An arginine on a loop, just ahead of an alanine-rich helix, was the landmark of this site on RimI, the ribosomal protein S18 acetylase from Pseudomonadota. The binder was a small helical protein of 94 residues. Every structure and every effect on binding described here came from a structure prediction model, so each is a plausible guess and none is a measurement.

Target sequence: MNTDTIIRPMNADDYDAVFTLLRQLPGVALRSADTPDAFRRYLERNPGLSLVALRNGRLAGCLMAGHDGRRGYLQHLAVDPAQQRAGLGSALVAQCVASLQALDIVKCHVDVFKENAAGAAFWNRHGWMQRHDIDRYSFISNDDRNA

Starting binder sequence: GNYQAVSIAIQQARVVAQSKNERERQGARNILGRLKDTKKKIDALDASGNATDDDLEDVRLELIAEYLYIPVFGKKIKDPEFQRKLAELKKQLQ

Co-folded model of the target and the binder:
Amino acid sequence: MNTDTIIRPMNADDYDAVFTLLRQLPGVALRSADTPDAFRRYLERNPGLSLVALRNGRLAGCLMAGHDGRRGYLQHLAVDPAQQRAGLGSALVAQCVASLQALDIVKCHVDVFKENAAGAAFWNRHGWMQRHDIDRYSFISNDDRNA
Amino acid sequence: GNYQAVSIAIQQARVVAQSKNERERQGARNILGRLKDTKKKIDALDASGNATDDDLEDVRLELIAEYLYIPVFGKKIKDPEFQRKLAELKKQLQ
């Protein structure tokens, strides 16, 4: 009967719709790693892990994900504010985690800005554990201020 | 329906909550909390008599997420009814 929402693998042709959505949302930082070419490279390296949610043929949400063979990494989880359905973000994350588990990647990480209380609440509700025992250090090997 | 789907998931999450593995028990408790919230939503929609197609879609998406998470936190779920319902719910997303 009602199958309004479809979740499928993200592909390179989704770039414009995905990044239009991401630019609308607080708590999402877009970097030089988010150019069309970098996006395509990311998807090719991590086939089937990044997802889009479509409602009536239009983008309603997205999630980008990859792994390094040991751990999964999720970023750019977004749900269209005009289509904030209660389970959409949950379904995207659940499907992604299941796909990673099928690859024997049983642990994954997400970064949440400290000011993003709504994001923190989402991950906590879904059983993700905030880490208090590590600091993240970053190195940028060129002068790209938007790395 | 949705009552049957949520009841099957609660039953399986309760089985995982009896696991000797603490990580599995913690996952099951989280899922049970979410399933109880989903059941409350289903009950409220029934009581209102005004459930829209959008309301029912929201419940379905929550159930799919909950169904996908149960085997992630625990042992492979072998219950045929659960597996059949999981397959039905996943098919609706494609």
């Amino acid at each position: 009967m009602n199958t309004d929402t479809i979740i499928r693998p993200m592909n390179a042709d989704d770039y414009d719709a995905v990044f239009t959505l991401l630019r609308q949302l607080p708590g999402v930082a877009l970097r030089s790693a988010d150019t069309p070419d970098a996006f395509r490279r990311y998807l090719e390296r991590n086939p089937g892990l990044s997802l889009v949610a479509l409602r009536n043929g239009r983008l309603a949400g997205c999630l980008m994900a990859g792994h390094d063979g040991r751990r999964g990494y999720l970023q750019h989880l977004a749900v269209d504010p005009a289509q904030q359905r209660a389970g959409l973000g949950s379904a995207l994350v659940a499907q992604c985690v299941a796909s990673l588990q099928a690859l024997d990647i049983v642990k994954c990480h997400v970064d949440v800005f400290k000011e993003n209380a709504a994001g923190a609440a989402f991950w906590n509700r879904h059983g993700w554990m905030q880490r208090h025992d590590i600091d993240r250090y970053s190195f940028i090997s060129n002068d790209d201020r938007n790395a | 329906g949705n009552y049957q789907a949520v009841s099957i998931a609660i039953q399986q999450a309760r089985v995982v909550a009896q696991s000797k593995n603490e990580r599995e028990r913690q996952g099951a408790r989280n899922i049970l909390g979410r399933l109880k919230d989903t059941k409350k939503k289903i009950d409220a929609l029934d009581a209102s008599g005004n459930a829209t197609d959008d309301d029912l879609e929201d419940v379905r998406l929550e159930l799919i997420a909950e169904y996908l998470y149960i085997p992630v936190f625990g042992k492979k779920i072998k219950d045929p009814e659960f597996q059949r319902k999981l397959a039905e719910l996943k098919k609706q997303l494609q």

In the starting model, the binder's third helix made most of the contacts. Near one end, Asp54 and Asp58 formed salt bridges with that arginine, the target's Arg85, while Glu57 hydrogen-bonded to Thr5 in the target's N-terminal tail. Further along, the binder's Leu61, Ala65, Leu68, Tyr69 and Val72 lay along the target from Gly87 to Gln101. The second helix reached the target's Arg125 and His126. Each step tested a mutation on the running best, which at first was this starting design.

Step 1 changed the binder's glutamate 57 to histidine and came out behind in the prediction. Glu57 had hydrogen-bonded to both the side chain and the backbone of the target's Thr5. With histidine, the model could not place the binder reliably. A shorter, stiffer side chain probably could not reproduce the carboxylate's hold on the tail.

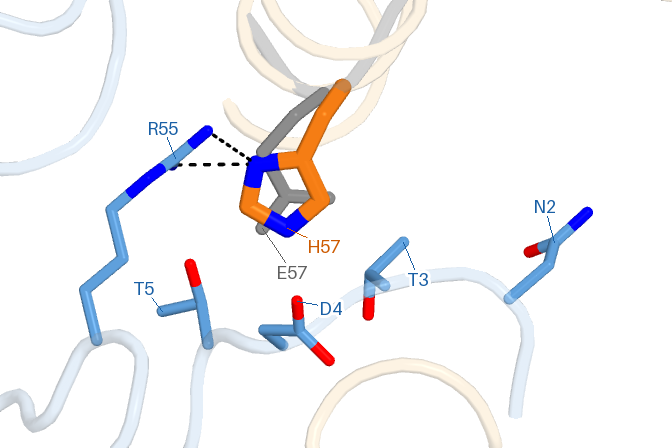
Glutamate 57 to histidine near the target's Asp4 and Thr5, with the old side chain in gray, the new one in orange and target residues in blue. Dashes in these pictures mark polar contacts in a single prediction; some don't hold up in repeat predictions, and the text doesn't count them.

Step 2, phenylalanine 73 to methionine, was predicted to be strongly deleterious. Phe73, in the third helix, had no consistent contact with the target, yet the docking became uncertain without it. The contacts did not explain this, though the ring may have supported the binder's own fold.

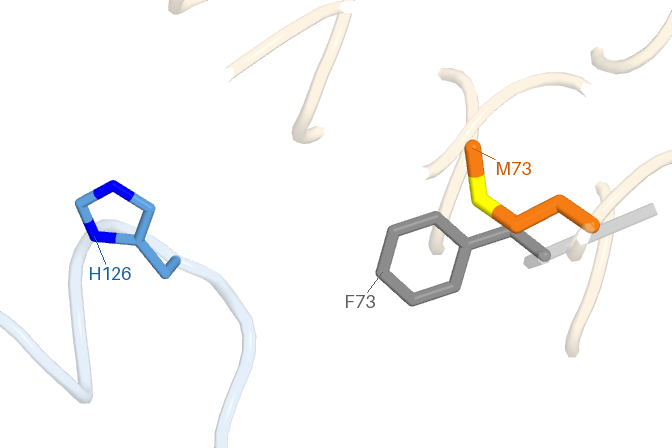
Phenylalanine 73 to methionine, laid onto the earlier pose, with the target's His126.

In step 3, aspartate 58 to glutamine underperformed in silico. The neutral amide packed against the target's Arg85 and Ala86 and hydrogen-bonded to the Arg85 backbone, but the salt bridge was gone. The second helix also lost its contacts with Arg125 and His126. New contacts with the target's Thr5 and Gln101 apparently did not make up for these losses.

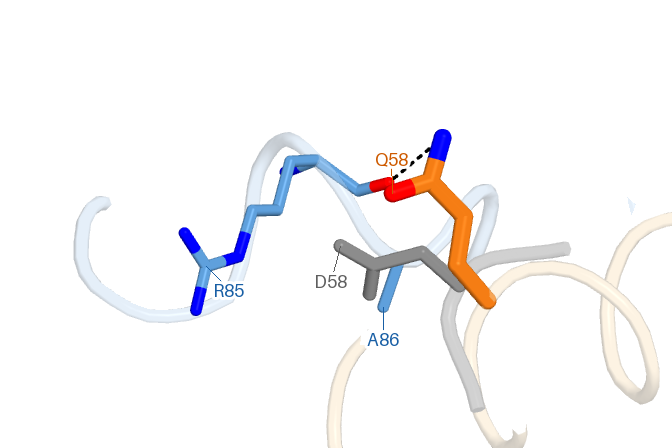
Aspartate 58 to glutamine beside the target's Arg85 and Ala86.

Alanine 65 to lysine, in step 4, was far inferior by the score. Ala65 had rested against Ser90 on the target's helix, and the variant had no dependable binding position. Where helices approach closely, a methyl group can fit in a space that would crowd a long, charged side chain.

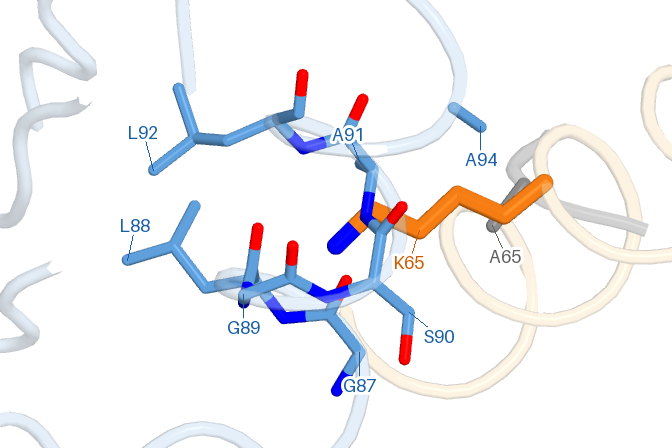
Alanine 65 to lysine, laid onto the earlier pose, near the target's Gly87, Ser90 and Ala91.

Step 5 changed arginine 60 to isoleucine, which was predicted to bind much worse. Arg60 had only grazed the target's Asn2, Thr3 and Thr5, so its contacts gave little warning that the docking would become unreliable. A long, flexible, polar side chain may have suited the tail better than a branched hydrocarbon.

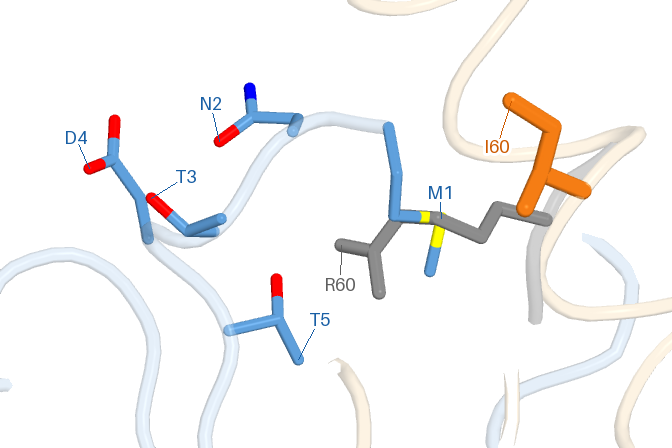
Arginine 60 to isoleucine beside the target's tail, Met1 to Thr5.

With step 6, arginine 34 to glutamate, the design fell far behind in the prediction. Arg34, on the second helix, had packed against the target's His126, and the variant gave no trustworthy pose. The charge reversal might have disturbed this edge of the interface or the acid-rich binder itself; the contacts could not distinguish these possibilities.

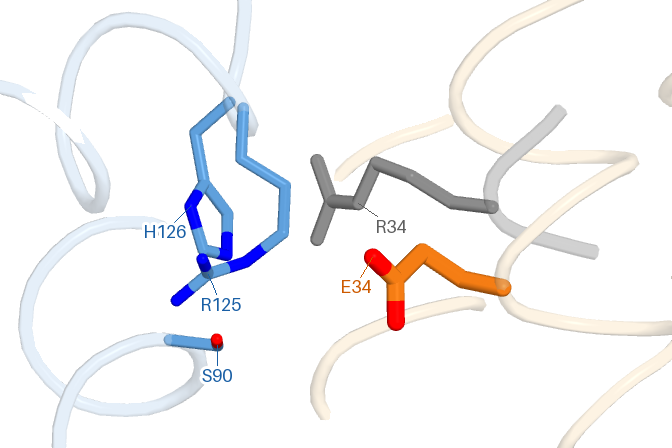
Arginine 34 to glutamate near the target's Arg125 and His126.

Step 7, leucine 68 to isoleucine, was predicted to be deleterious. Leu68 had packed on the target's Ala94 and Gln95, and its isomer left the binder's placement in doubt. Isoleucine branches next to the backbone, which changes its reach and suits a helix less well, so shape probably mattered as well as hydrophobicity.

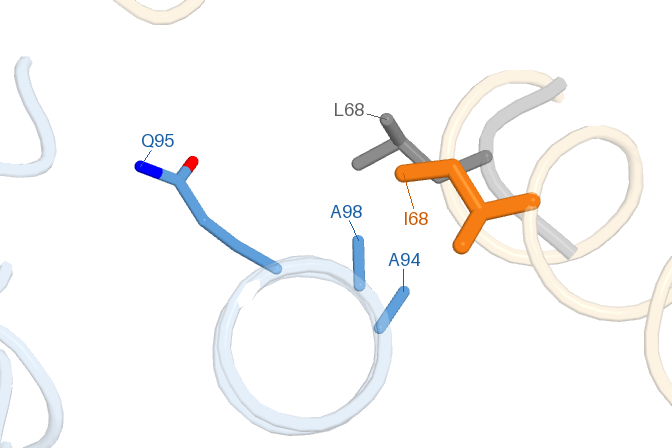
Leucine 68 to isoleucine facing the target's Ala94, Gln95 and Ala98.

Glutamine 94 to threonine, in step 8, was predicted to be neutral. This residue formed the binder's C-terminus, and both side chains merely brushed the target's Ile6. There was apparently little to gain or lose there, and glutamine stayed.

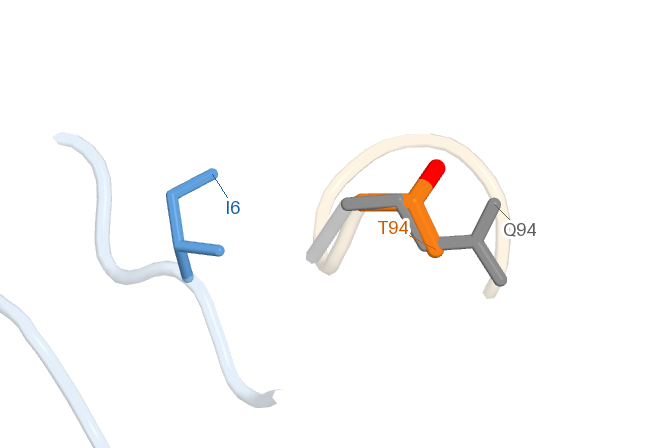
Glutamine 94 to threonine near the target's Ile6.

Step 9 shortened leucine 61 to valine and came out about level in the prediction. Valine packed against the same target residues, Thr5, Gly87 and Leu88. Elsewhere, the binder's Asp58 gained a salt bridge with the target's Arg55, while some packing against Arg85, Ala86 and His126 disappeared. The position seemed to tolerate a smaller hydrophobic group, but the starting design remained the running best.

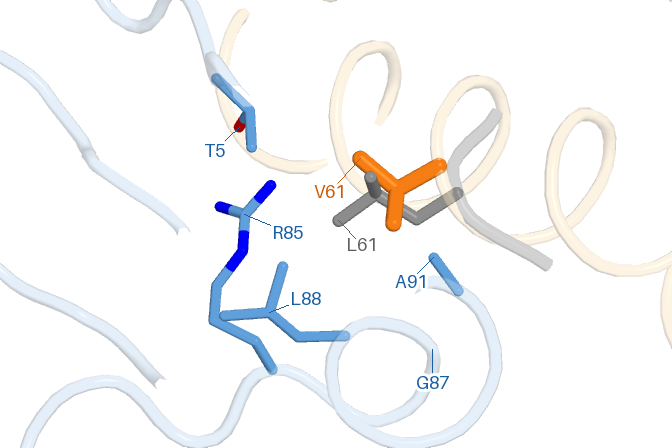
Leucine 61 to valine among the target's Thr5, Gly87 and Leu88.

In step 10, alanine 65 to leucine underperformed badly in silico. Like lysine, leucine replaced a snug contact with the target's Ser90 and left no reliable pose. Since a charged and an uncharged replacement fared similarly, bulk was the likeliest shared problem.

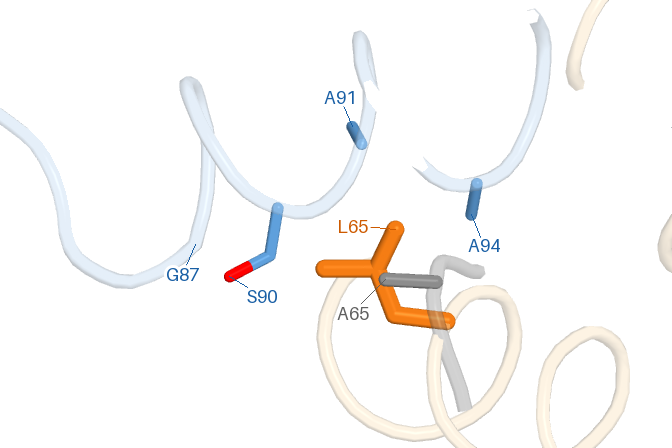
Alanine 65 to leucine near the target's Ser90, Ala91 and Ala94.

Arginine 60 to tyrosine, in step 11, was far inferior by the score. The light contact with the target's tail again gave way to uncertain docking. Neither an aromatic ring nor a branched chain had stood in for arginine, which hinted that its charge or flexibility mattered.

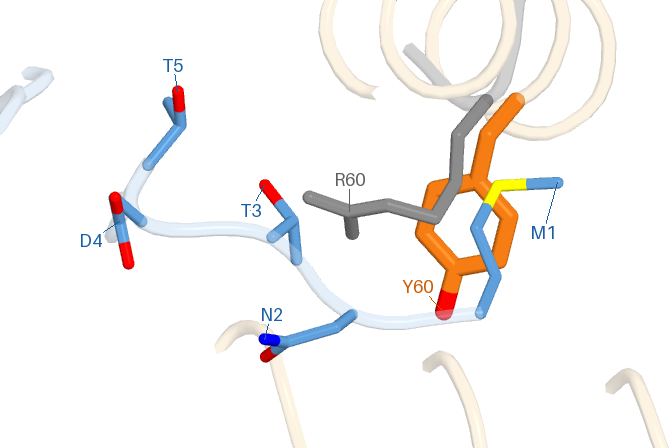
Arginine 60 to tyrosine beside the target's Asn2, Thr3 and Thr5.

Step 12 changed leucine 68 to tyrosine and came out ahead in the prediction. Tyrosine kept the packing on the target's Ala94 and Gln95, extended it to Ala98 and added a hydrogen bond to Gln95. Alanines leave a shallow surface that a flat ring can cover, while a hydroxyl can engage a neighboring polar group. The pose also shifted: the binder's Arg60 now hydrogen-bonded to the Thr5 backbone, and the second helix let go of Arg125 and His126. This variant became the running best.

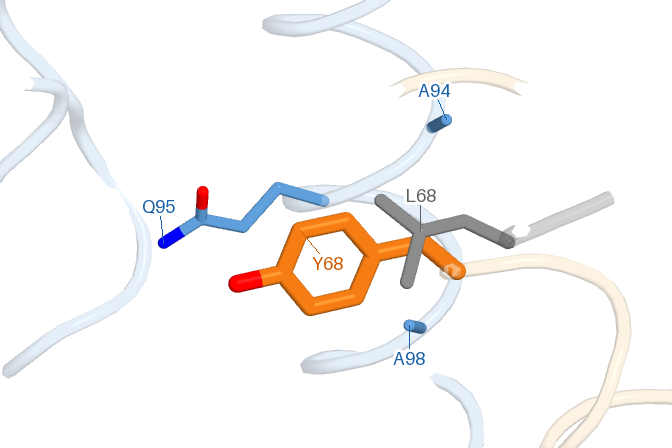
Leucine 68 to tyrosine facing the target's Ala94, Gln95 and Ala98.

In step 13, glutamate 62 to leucine was predicted to bind better. In the shifted pose Glu62 had no lasting target contact, whereas leucine packed on the target's Gly87. Glycine leaves its backbone exposed, and covering it with a nonpolar group was plausibly more useful than keeping an idle charge nearby. Some packing against the target's Ala91 and Val97 was lost, but Leu62 was carried forward with Tyr68 in the new running best.

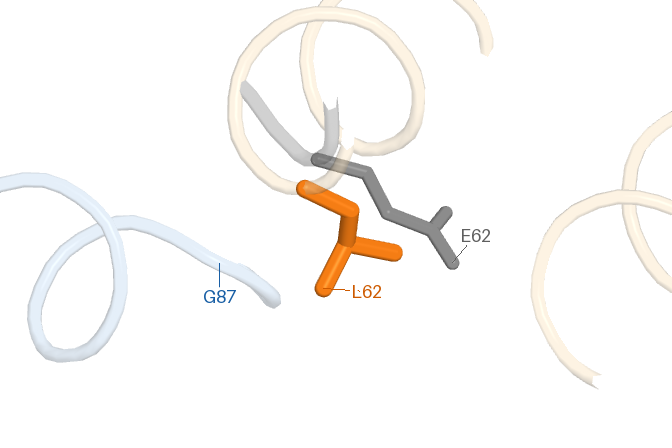
Glutamate 62 to leucine beside the target's Gly87.

Step 14 reverted tyrosine 68 to leucine and was inferior by the score. Leucine still touched the target's Ala94 and Gln95 but gave up Ala98 and the hydrogen bond. Contacts with the target's Ala91, Val97 and His126 returned without compensating. Tyrosine was therefore favored whether position 62 held glutamate or leucine.

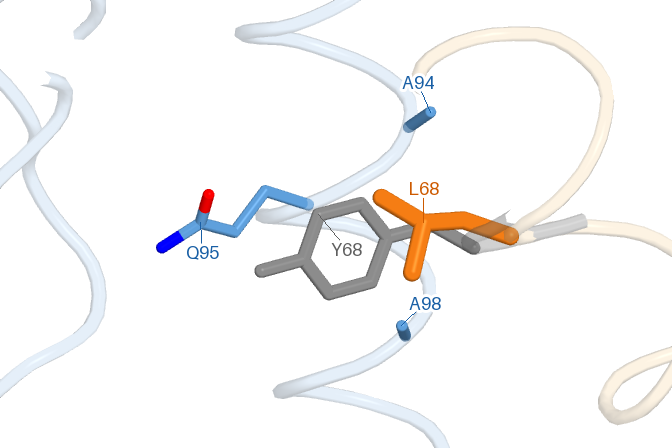
Tyrosine 68 to leucine facing the target's Ala94, Gln95 and Ala98.

Aspartate 58 to asparagine, in step 15, was predicted to be strongly deleterious. Asparagine has nearly the same shape and still packed on the target's Arg85 and Ala86, but it could not form the salt bridge. The binder's Asp54 also lost its backbone hydrogen bond to Arg85. Taken with the earlier glutamine, this pointed to the negative charge as the important feature.

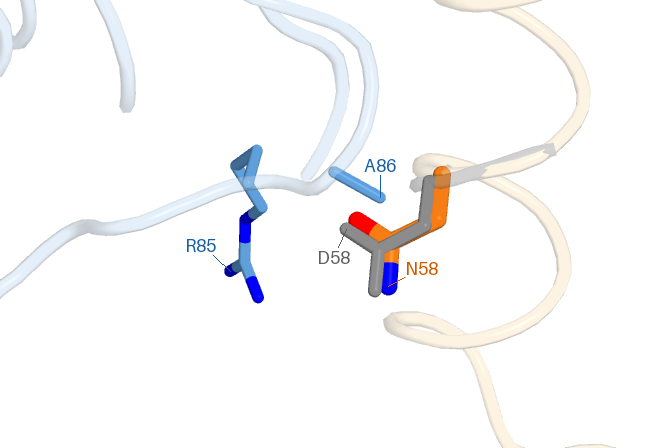
Aspartate 58 to asparagine beside the target's Arg85 and Ala86.

Step 16 trimmed tyrosine 68 to alanine, and the design was predicted to bind much worse. Alanine scarcely reached the target's Ala94 and lost Gln95 and Ala98 altogether. The order of tyrosine, then leucine, then alanine matched how much of this patch each side chain covered.

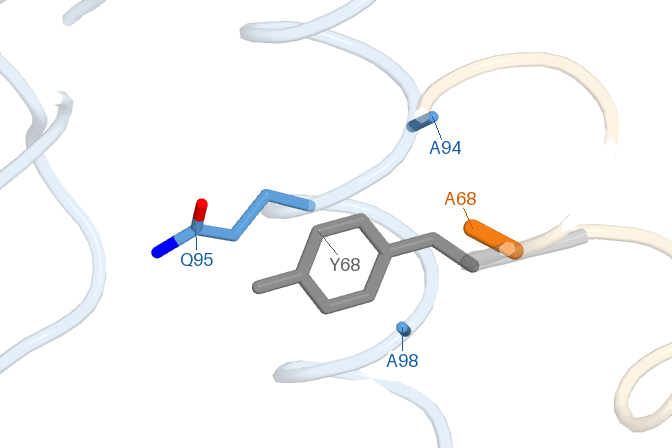
Tyrosine 68 to alanine facing the target's Ala94, Gln95 and Ala98.

In step 17, arginine 60 to isoleucine was tried on the running best and underperformed heavily in silico. Arg60 now had a hydrogen bond to the backbone of the target's Thr5, which an isoleucine side chain could not make, and the docking again became unreliable. The similar result in step 5 suggested that this bond was only part of arginine's value.

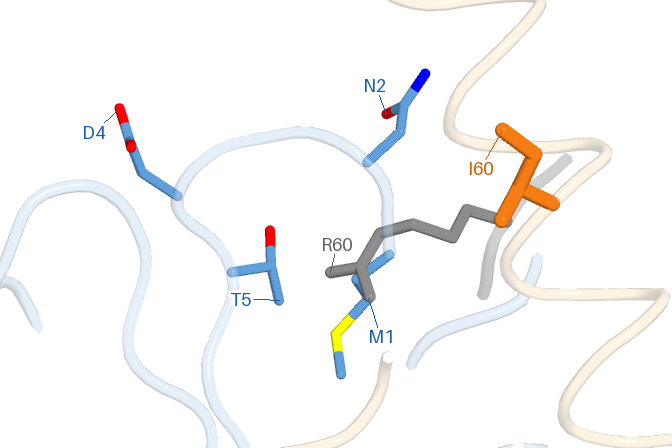
Arginine 60 to isoleucine near the target's Asn2, Asp4 and Thr5.

Step 18, aspartate 54 to lysine, came out far behind in the prediction. Asp54 had formed salt bridges with the target's Arg55 and Arg85. Lysine still packed against Arg85, but lost those bridges and the backbone hydrogen bond, and set a positive charge beside the arginine. Trading attraction for repulsion probably outweighed the contacts gained elsewhere.

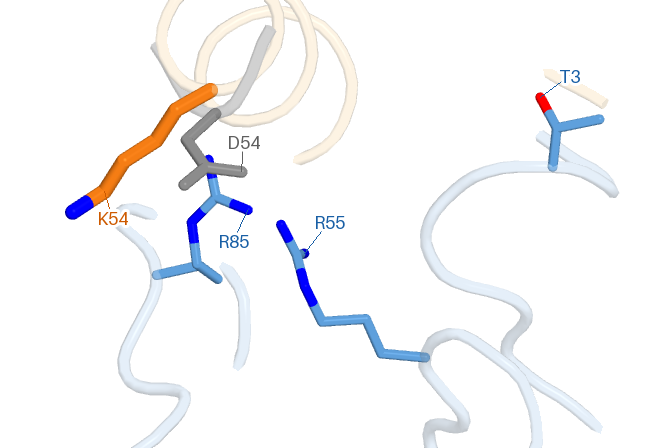
Aspartate 54 to lysine near the target's Arg55 and Arg85.

The best design overall was the one from step 13, carrying leucine 68 to tyrosine and glutamate 62 to leucine. It was predicted to bind far better than the start, with a confidently modelled interface formed by the third helix and by Lys75 just beyond it, which paired with the target's Asp104.

Final binder sequence: GNYQAVSIAIQQARVVAQSKNERERQGARNILGRLKDTKKKIDALDASGNATDDDLEDVRLLLIAEYYYIPVFGKKIKDPEFQRKLAELKKQLQ

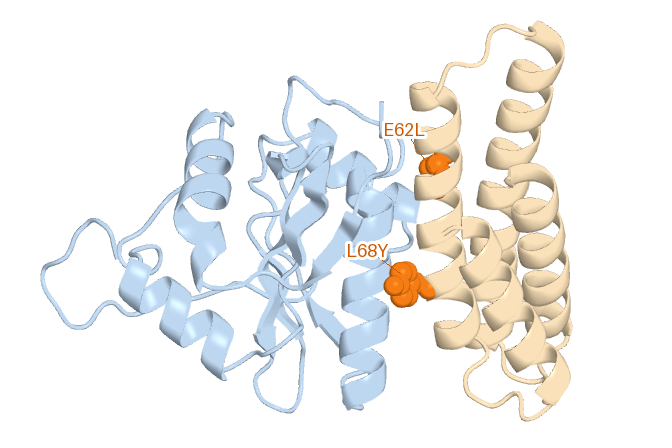
The whole final complex, with the target in pale blue, the binder in pale orange and the side chains that differ from the start as orange spheres.

For this target, the predictions favored a helix anchored by acidic side chains: the binder's Asp54 and Asp58 against the target's Arg85, with Asp54 also reaching Arg55. Beside them, Glu57 and Arg60 supplied hydrogen bonds to the target's Thr5. The middle of the helix did best with leucine or valine at 61, leucine at 62 over the target's Gly87, and a small alanine at 65 against Ser90. At 68, the preferred side chain was tyrosine, able to cover the target's Ala94 and Ala98 and hydrogen-bond to Gln95.

The predictions disfavored neutralizing position 58, making 54 positive, putting histidine at 57 or a hydrophobic residue at 60, enlarging 65, and using a small or beta-branched residue at 68. They also favored keeping Phe73 and Arg34, although both were tested only in the starting design and neither result was well explained by contacts with the target.